# Side-chain swaps in a minibinder against a Fibrobacter TIGR02147 family protein

The site considered here, on a TIGR02147 family protein from Fibrobacter, posed a problem of mixed chemistry. It combined a glutamate-rich stretch, a helical segment bearing both charged and nonpolar side chains, and a hydrophobic loop at the end of the chain. A binder for such a surface has to shelter nonpolar groups from water without leaving charges or backbone amides buried and unpaired.

The target sequence, possibly one domain of the protein, was: MKPITEYQDYRRYMLDYFEWRKRNSAFSWRKFSKQAGFASPSYLKLVCDGKGVLSRVGVPQVARAMDLCEYECEYFKYMVDFTNVTDNGQKKEAFRKMEMLREPFRRGLVLW

The starting design, a helical minibinder of 85 residues, was: MDSEEEEELYKEMVKEFKKSGKDLYEVLEKQNPRFRRKIKKLEKKLKKAGGDDDLKDELKKEIKKYKKLMMNLFYRLQKLKQEQQ

Structure prediction before any mutation:
Amino acid sequence: MKPITEYQDYRRYMLDYFEWRKRNSAFSWRKFSKQAGFASPSYLKLVCDGKGVLSRVGVPQVARAMDLCEYECEYFKYMVDFTNVTDNGQKKEAFRKMEMLREPFRRGLVLW
Amino acid sequence: MDSEEEEELYKEMVKEFKKSGKDLYEVLEKQNPRFRRKIKKLEKKLKKAGGDDDLKDELKKEIKKYKKLMMNLFYRLQKLKQEQQ
Repeated sequence: MKPITEYQDYRRYMLDYFEWRKRNSAFSWRKFSKQAGFASPSYLKLVCDGKGVLSRVGVPQVARAMDLCEYECEYFKYMVDFTNVTDNGQKKEAFRKMEMLREPFRRGLVLW
Repeated sequence: MDSEEEEELYKEMVKEFKKSGKDLYEVLEKQNPRFRRKIKKLEKKLKKAGGDDDLKDELKKEIKKYKKLMMNLFYRLQKLKQEQQ
């Protein structure tokens, strides 16, 4: 898996996580959705296909299901905000937060 | 590294942060060599593990743990800086 800070689209990250798990285990969209605690077995597939929206309540559930650390959870949250909010000011703020979290890696001060 | 060791390191980094006039990147520069040395030592052990798959898996987990620890500590400092503004 690539570092989460190399992603801008949260759906691409989730899809890459799914594909990585599927290559290394008996994994499925049903298992992914169930692992995150969703009743609908197809919900996360629909989100990744662009046919659904990950809810604000769903963000920490998916982050936990992907075993993200606190830093990664915060980056994931801002990726979701960047995609889902409609206000341009809020989109710019979400992107700025993502940039701030990427900066230590860009400077070579934190390793991946 | 257990959570007690994480908190001790965080406290050290907070002291450095305050001494530097709240310069997050100065703290990063001072702490980076510590993490690089630990990770490099673990990577050497991984190369020498041969066919011992259990040892390899444990070393890979420990390397990942240290990389995520560094990320989380800097994130905690970044939050502290924002809370003080």

All structures and binding outcomes described here were predicted by computer, and none was measured. The starting design could not be placed on the target with confidence. A script chose the swaps and applied them to the best design so far, called the parent, with which each candidate was then compared.

## Serine, glutamine and phenylalanine in place of Met1, Arg36 and Met70

In the modelled complex, this triple variant bound more favorably than the starting design, and it became the parent. Phe70, in the binder's fourth helix, rested against target Val110, while Gln36, in the third, grazed target Leu111. Ser1 made no lasting contact. An aromatic ring plausibly suited the target's hydrophobic tail, but the gain could not be assigned to any one swap.

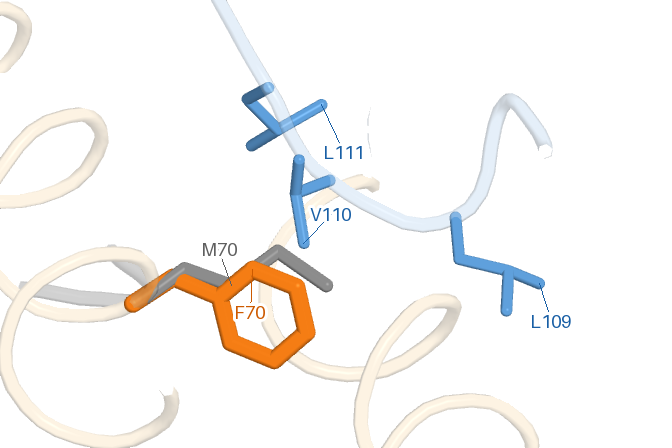
Phenylalanine (orange) in place of Met70 (gray), with target Leu109, Val110 and Leu111 (blue). These views use one predicted model apiece and draw its polar contacts as dashes; the text follows the consensus of the predictions, so the two can differ.

## Aspartate, isoleucine and histidine in place of Gln36, Met71 and Tyr75

After these swaps, the binder showed a large loss in predicted affinity and could no longer be positioned reliably. In the parent's fourth helix, Met71 had lain against target Tyr71, Val110 and Trp112, and Tyr75 had covered target Glu70, Tyr71 and Glu74, hydrogen bonding to the last. Shorter side chains may have filled these spaces poorly, although the new charge at position 36, previously near target Leu111, could also have contributed.

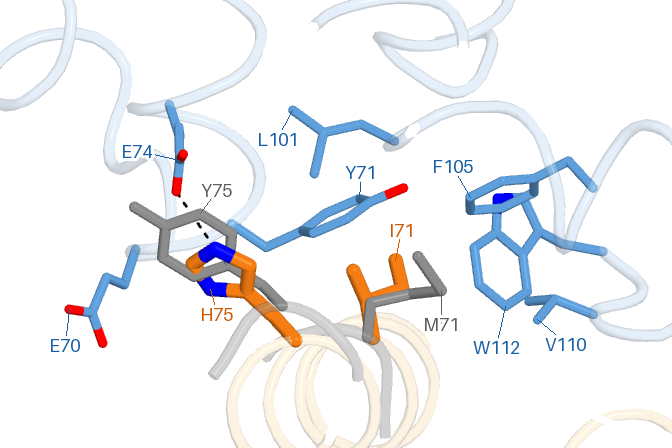
Histidine in place of Tyr75 and isoleucine in place of Met71, with target residues including Tyr71, Glu74 and Trp112.

## Arginine in place of Tyr25 and asparagine in place of Glu29

In the prediction, this pair of second-helix swaps made the binder less sticky toward the target. Tyr25 had leaned on target Glu103, Arg107 and Leu109, and Glu29 on the same leucine, whereas the candidate had no dependable binding mode. Loss of the broad aromatic face was one possible cause, but the two swaps were confounded.

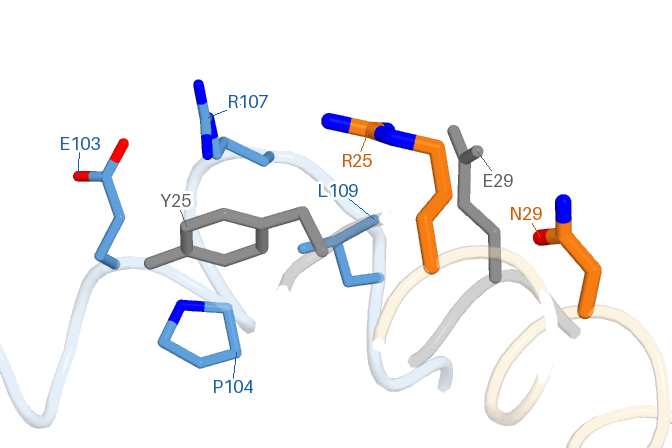
Arginine in place of Tyr25 and asparagine in place of Glu29, with target Glu103, Pro104, Arg107 and Leu109.

## Serine in place of Glu29

Computed binding with serine in place of Glu29 was worse than that of the parent, and the geometry of the complex became uncertain. Position 29 therefore mattered on its own. Serine lacked both the charge of glutamate and the length with which it had reached target Leu109.

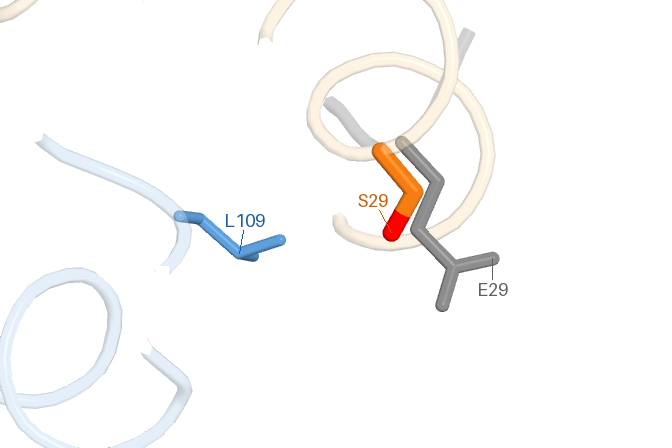
Serine in place of Glu29, with target Leu109.

## Glutamine in place of Glu29

With glutamine in place of Glu29, expected affinity was again lowered, and no clear placement emerged. Glutamine is nearly the size of glutamate, so reach toward target Leu109 did not explain the result. Since asparagine, serine and glutamine are all neutral, the missing negative charge was the likelier common factor.

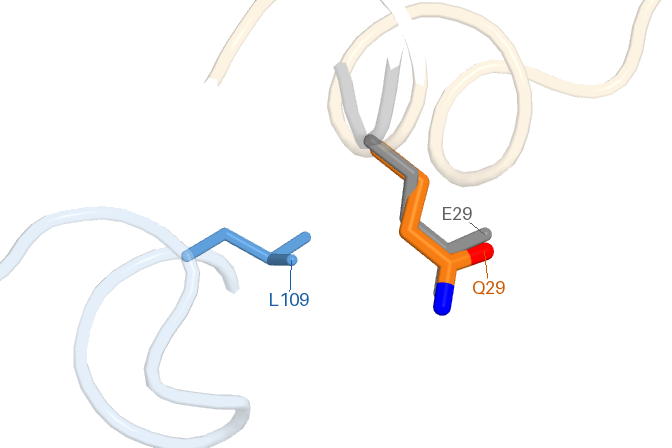
Glutamine in place of Glu29, with target Leu109.

## Phenylalanine in place of Asn32

Phenylalanine in place of Asn32, in a binder loop, seemed inconsequential for predicted binding, and the parent was retained. Asparagine had touched only target Leu109, while the ring also reached Val110 and Leu111. Binder Phe35, Lys67 and Phe70 gained contact with target Leu111, but Tyr25 left target Leu109 and Phe70 left target Val110. Packing appeared to have been redistributed with no net benefit.

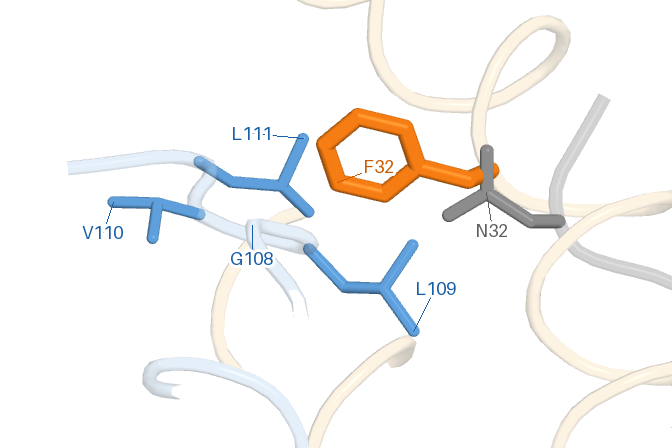
Phenylalanine in place of Asn32, with target Gly108, Leu109, Val110 and Leu111.

## Arginine in place of Lys68

The candidate with arginine in place of Lys68 bound more favorably in the model and became the parent. Like lysine, this fourth-helix arginine lay against target Cys69 and formed a salt bridge with Glu72, but it added a hydrogen bond to the backbone of target Asp67. Its guanidinium group, which has several donors, probably served both partners at once. Binder Tyr75 also gained contact with target Leu101.

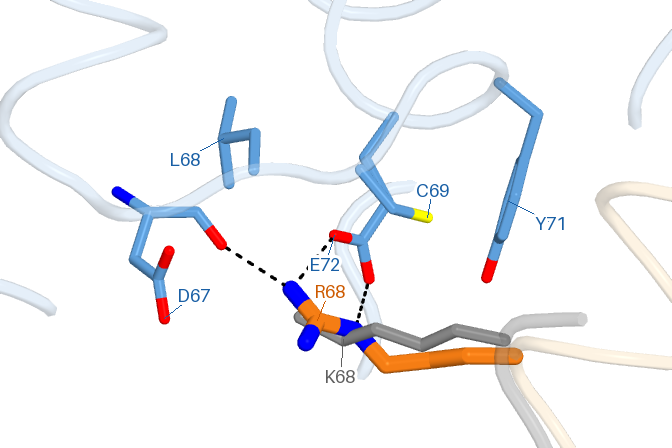
Arginine in place of Lys68, with target residues including Asp67, Cys69 and Glu72.

## Methionine in place of Lys67

With methionine in place of Lys67, the binder suffered a large loss in computed affinity and had no trustworthy position. The lysine, in the fourth helix, had packed against target Trp112 and hydrogen bonded to the backbone of Leu111. Methionine offers similar length but no side-chain donor, which suggested that the polar link was important.

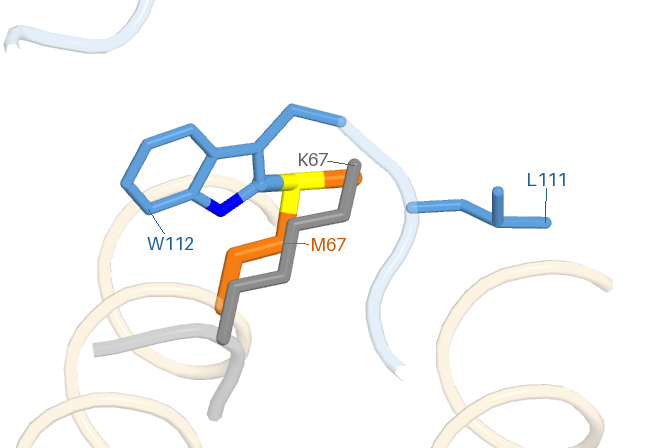
Methionine in place of Lys67, with target Leu111 and Trp112.

## Arginine in place of Phe70 and histidine in place of Arg76

Together, these swaps were predicted to make the binder far less sticky, and its placement was unresolved. Phe70 had sat against target Leu109 and Val110, whereas Arg76 had only brushed target Glu70. Introducing a charge beside two aliphatic residues seemed the more probable cause, though neither swap was tested alone.

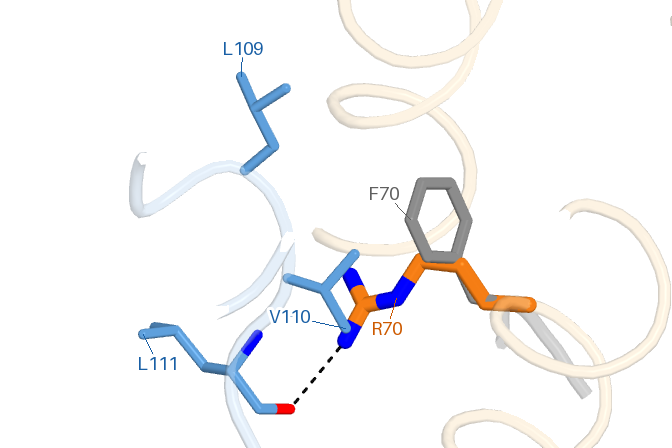
Arginine in place of Phe70, with target Leu109, Val110 and Leu111.

## Valine in place of Glu6

Predicted binding with valine in place of Glu6 was better than that of the parent, and the swap was carried forward. Neither residue at this first-helix position touched the target consistently, and binder Tyr75 lost its contact with target Leu101, so the contacts did not explain the gain. Glu6 had approached target Glu70 in an earlier parent, which made reduced repulsion a tentative possibility.

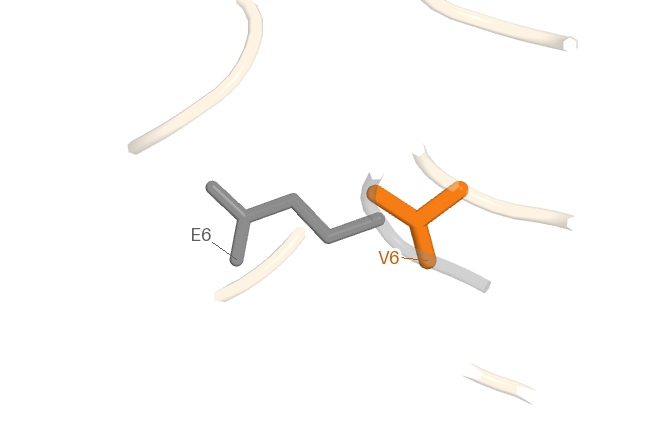
Valine in place of Glu6, with no target residue near enough to draw.

## Leucine in place of Asn32 and lysine in place of Gln36

For this double swap, modelled affinity was greatly lowered. In the current parent, Asn32 and Gln36 both hydrogen bonded to the backbone of target Leu109. Leu32 kept only the packing against that residue, and Lys36 found no regular partner. Binder Lys67 also lost its bond to the backbone of target Leu111, and Phe70 its contact with target Leu109, suggesting a general loosening along the tail.

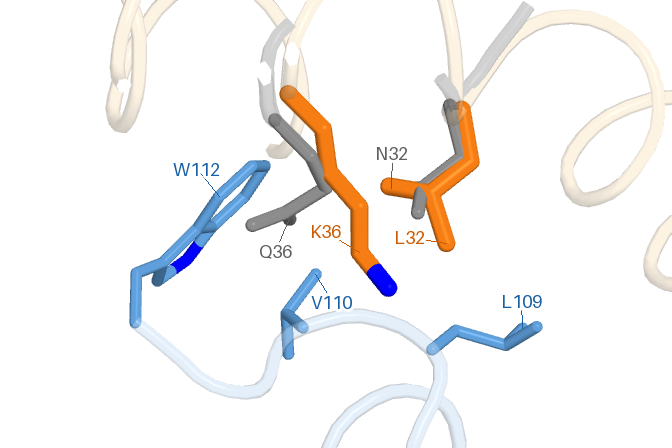
Leucine in place of Asn32 and lysine in place of Gln36, with target Leu109, Val110 and Trp112.

## Leucine, histidine and methionine in place of Glu29, Phe74 and Gln82

These three swaps seemed highly unfavorable to predicted binding and left no well-defined complex. Phe74, in the fourth helix, had covered target Leu101 and Pro104, a nonpolar patch probably less suited to histidine. Glu29 had only skimmed target Arg107 and Leu109, and Gln82 target Lys97 and Met100. Histidine could not take all the blame, however, because removing Glu29 had already been costly.

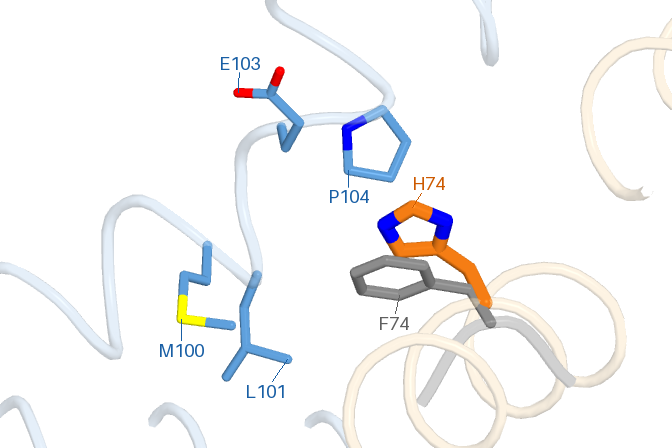
Histidine in place of Phe74, with target Met100, Leu101, Glu103 and Pro104.

## Aspartate in place of Asn72

In the computed complex, the variant with aspartate in place of Asn72 bound about as favorably as the parent, which was kept. Both residues hydrogen bonded from the fourth helix to the backbone of target Tyr71. Aspartate added contact with target Cys69 but brought its charge close to Glu70, and these effects may have cancelled.

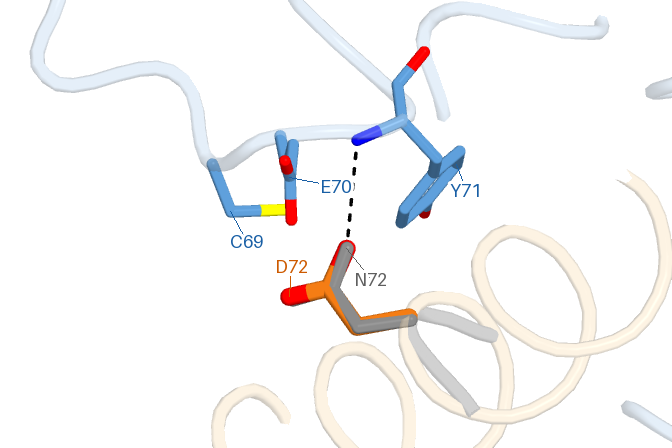
Aspartate in place of Asn72, with target Cys69, Glu70 and Tyr71.

## Alanine in place of Lys48

With alanine in place of Lys48, the binder showed near parity with the parent in predicted affinity, and the swap was not adopted. Neither side chain at this third-helix position engaged the target steadily, consistent with a location outside the interface.

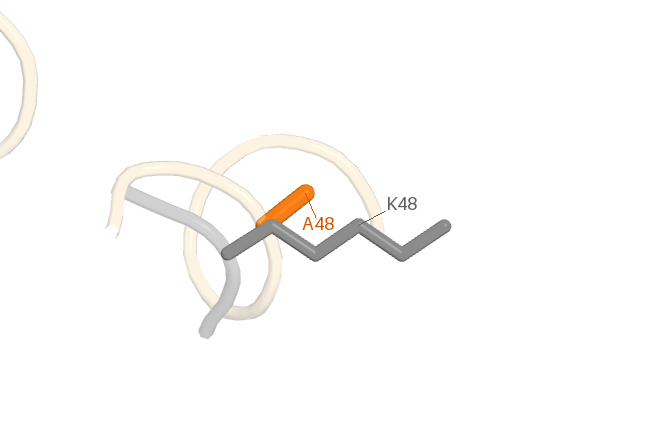
Alanine in place of Lys48, with no target residue within drawing range.

## Lysine in place of Tyr75

Lysine in place of Tyr75 rendered the modelled binder much less sticky, with no reliable position on the target. A cation might have seemed a natural partner for target Glu70 and Glu74, but tyrosine had packed against both and against target Tyr71, while hydrogen bonding to Glu74. Charge apparently could not replace a large ring tipped with a hydroxyl, a reading compatible with the earlier histidine variant.

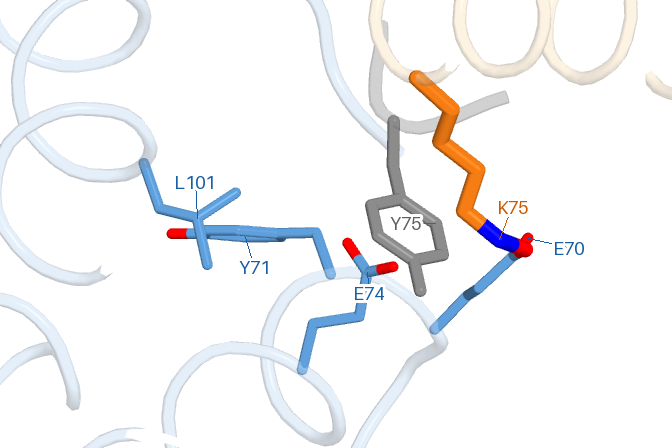
Lysine in place of Tyr75, with target Glu70, Tyr71, Glu74 and Leu101.

## Leucine in place of Asn32

Expected binding with leucine alone in place of Asn32 was worse than that of the parent. Both the packing and the backbone hydrogen bond with target Leu109 disappeared. The binder also seemed to shift: its Ser1 and Asp2 bonded to target Asp67, while Tyr25 left target Glu103 and Arg107, and Phe74 left target Leu101. Phenylalanine had been tolerated here in an earlier parent, perhaps because its ring supplied compensating contacts that leucine did not.

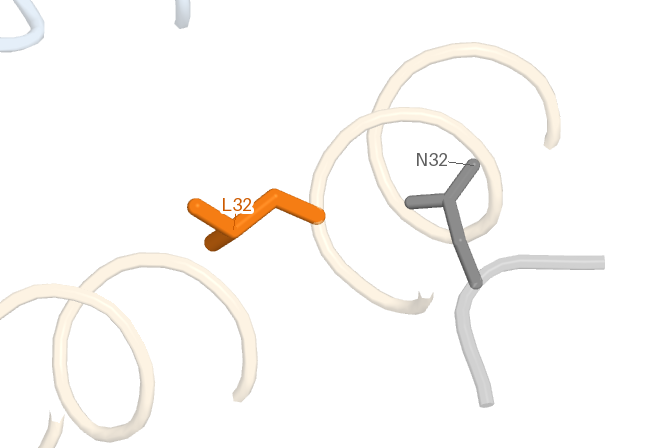
Leucine in place of Asn32, with the old binder superimposed on the new pose and no target residue near enough to draw.

## Isoleucine in place of Gln36

When isoleucine stood in place of Gln36, predicted affinity fell sharply. It packed against target Leu111 but forfeited the hydrogen bond to the backbone of Leu109. Binder Lys67 also lost its hold on target Val110 and the Leu111 backbone, and Phe74 parted from target Leu101. With the aspartate and lysine variants, this suggested that a neutral amide at position 36 helped to align the tail.

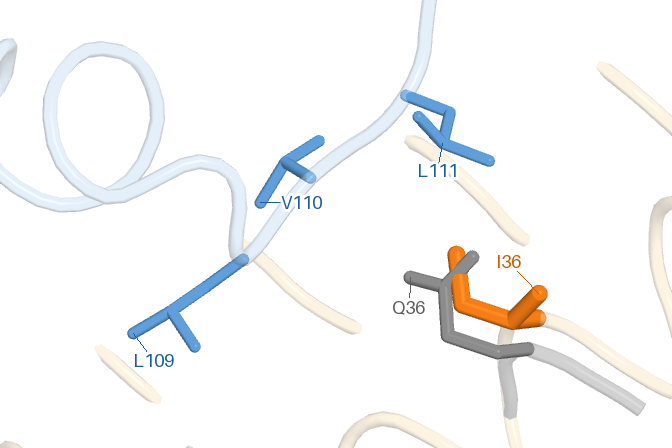
Isoleucine in place of Gln36, with target Leu109, Val110 and Leu111.

## Tyrosine in place of Phe70

Tyrosine in place of Phe70 appeared strongly unfavorable to computed binding, and no convincing arrangement was found. Only a hydroxyl had been added to the ring that lay on target Leu109 and Val110. The position probably had little room or no partner for a polar group, in keeping with the arginine variant.

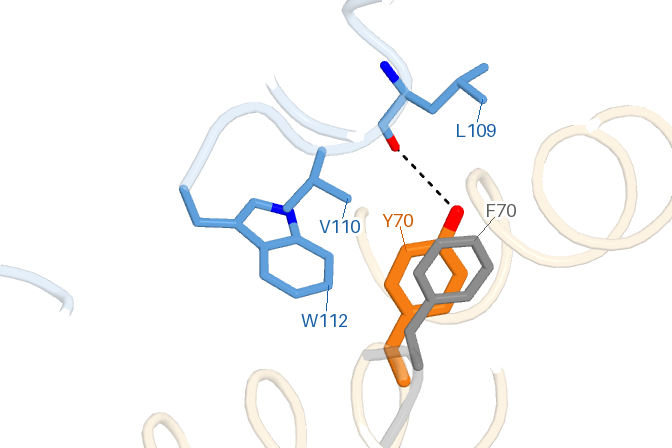
Tyrosine in place of Phe70, with target Leu109, Val110 and Trp112.

## Alanine in place of Ser3 and threonine in place of Lys67

This double variant was predicted to bind more favorably than the parent and replaced it. Position 3, in the first helix, made no persistent contact in either form. Thr67 preserved the contacts with target Val110 and Trp112 and the hydrogen bond to the Leu111 backbone, and it also reached target Phe105. Unlike methionine, threonine carries a side-chain donor, which may explain the contrast, although its effect was not isolated from that of Ala3.

Elsewhere, binder Leu24 and Tyr25 gained contact with target Met100, and Leu28 with target Glu103. Tyr25 left target Arg107, and Asn32 released target Leu109 entirely, so its hydrogen bond was evidently dispensable in this arrangement.

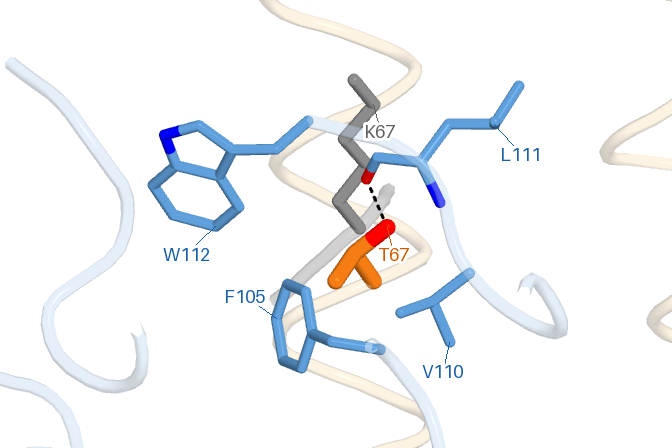
Threonine in place of Lys67, with target Phe105, Val110, Leu111 and Trp112.

## The resulting design and the preferences of the site

This last candidate was the best overall, with a confidently modelled interface and far better predicted binding than the starting design. It carried Ser1, Ala3, Val6, Gln36, Thr67, Arg68 and Phe70.

Its sequence was: SDAEEVEELYKEMVKEFKKSGKDLYEVLEKQNPRFQRKIKKLEKKLKKAGGDDDLKDELKKEIKKYTRLFMNLFYRLQKLKQEQQ

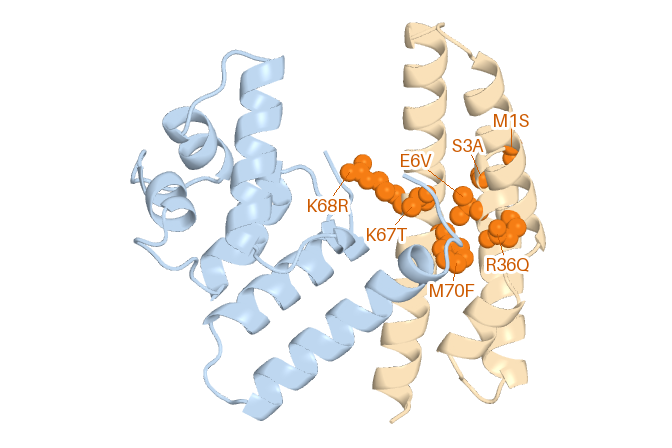
The final complex, with the target in pale blue, the binder in pale orange and the side chains that differ from the start as orange spheres.

The predictions favored a nonpolar center on the binder's fourth helix. Phe70 covered target Pro104 and Val110, Met71 lay among target Tyr71, Leu101, Pro104 and Phe105, and Phe74 met target Met100 and Pro104, although only Phe70 was tested singly. At the acidic stretch, they favored side chains that could both pack and hydrogen bond: Arg68 toward target Asp67, Cys69 and Glu72, and Tyr75 toward target Glu74.

Along the hydrophobic tail, the predictions favored polar partners for the backbone, with binder Gln36 bonding to target Leu109 and Thr67 to target Leu111. On the second helix, Leu24, Tyr25 and Leu28 supplied packing, and glutamate was preferred at position 29, where it finally formed a salt bridge with target Arg107.

The models argued against a polar group at position 70, lysine at 75, leucine at 32, neutral replacements for Glu29, and purely nonpolar side chains at 36 or 67. Matching the general character of the surface was not enough, since hydrophobic or oppositely charged replacements were predicted to bind worse when they displaced a well-placed hydrogen bond.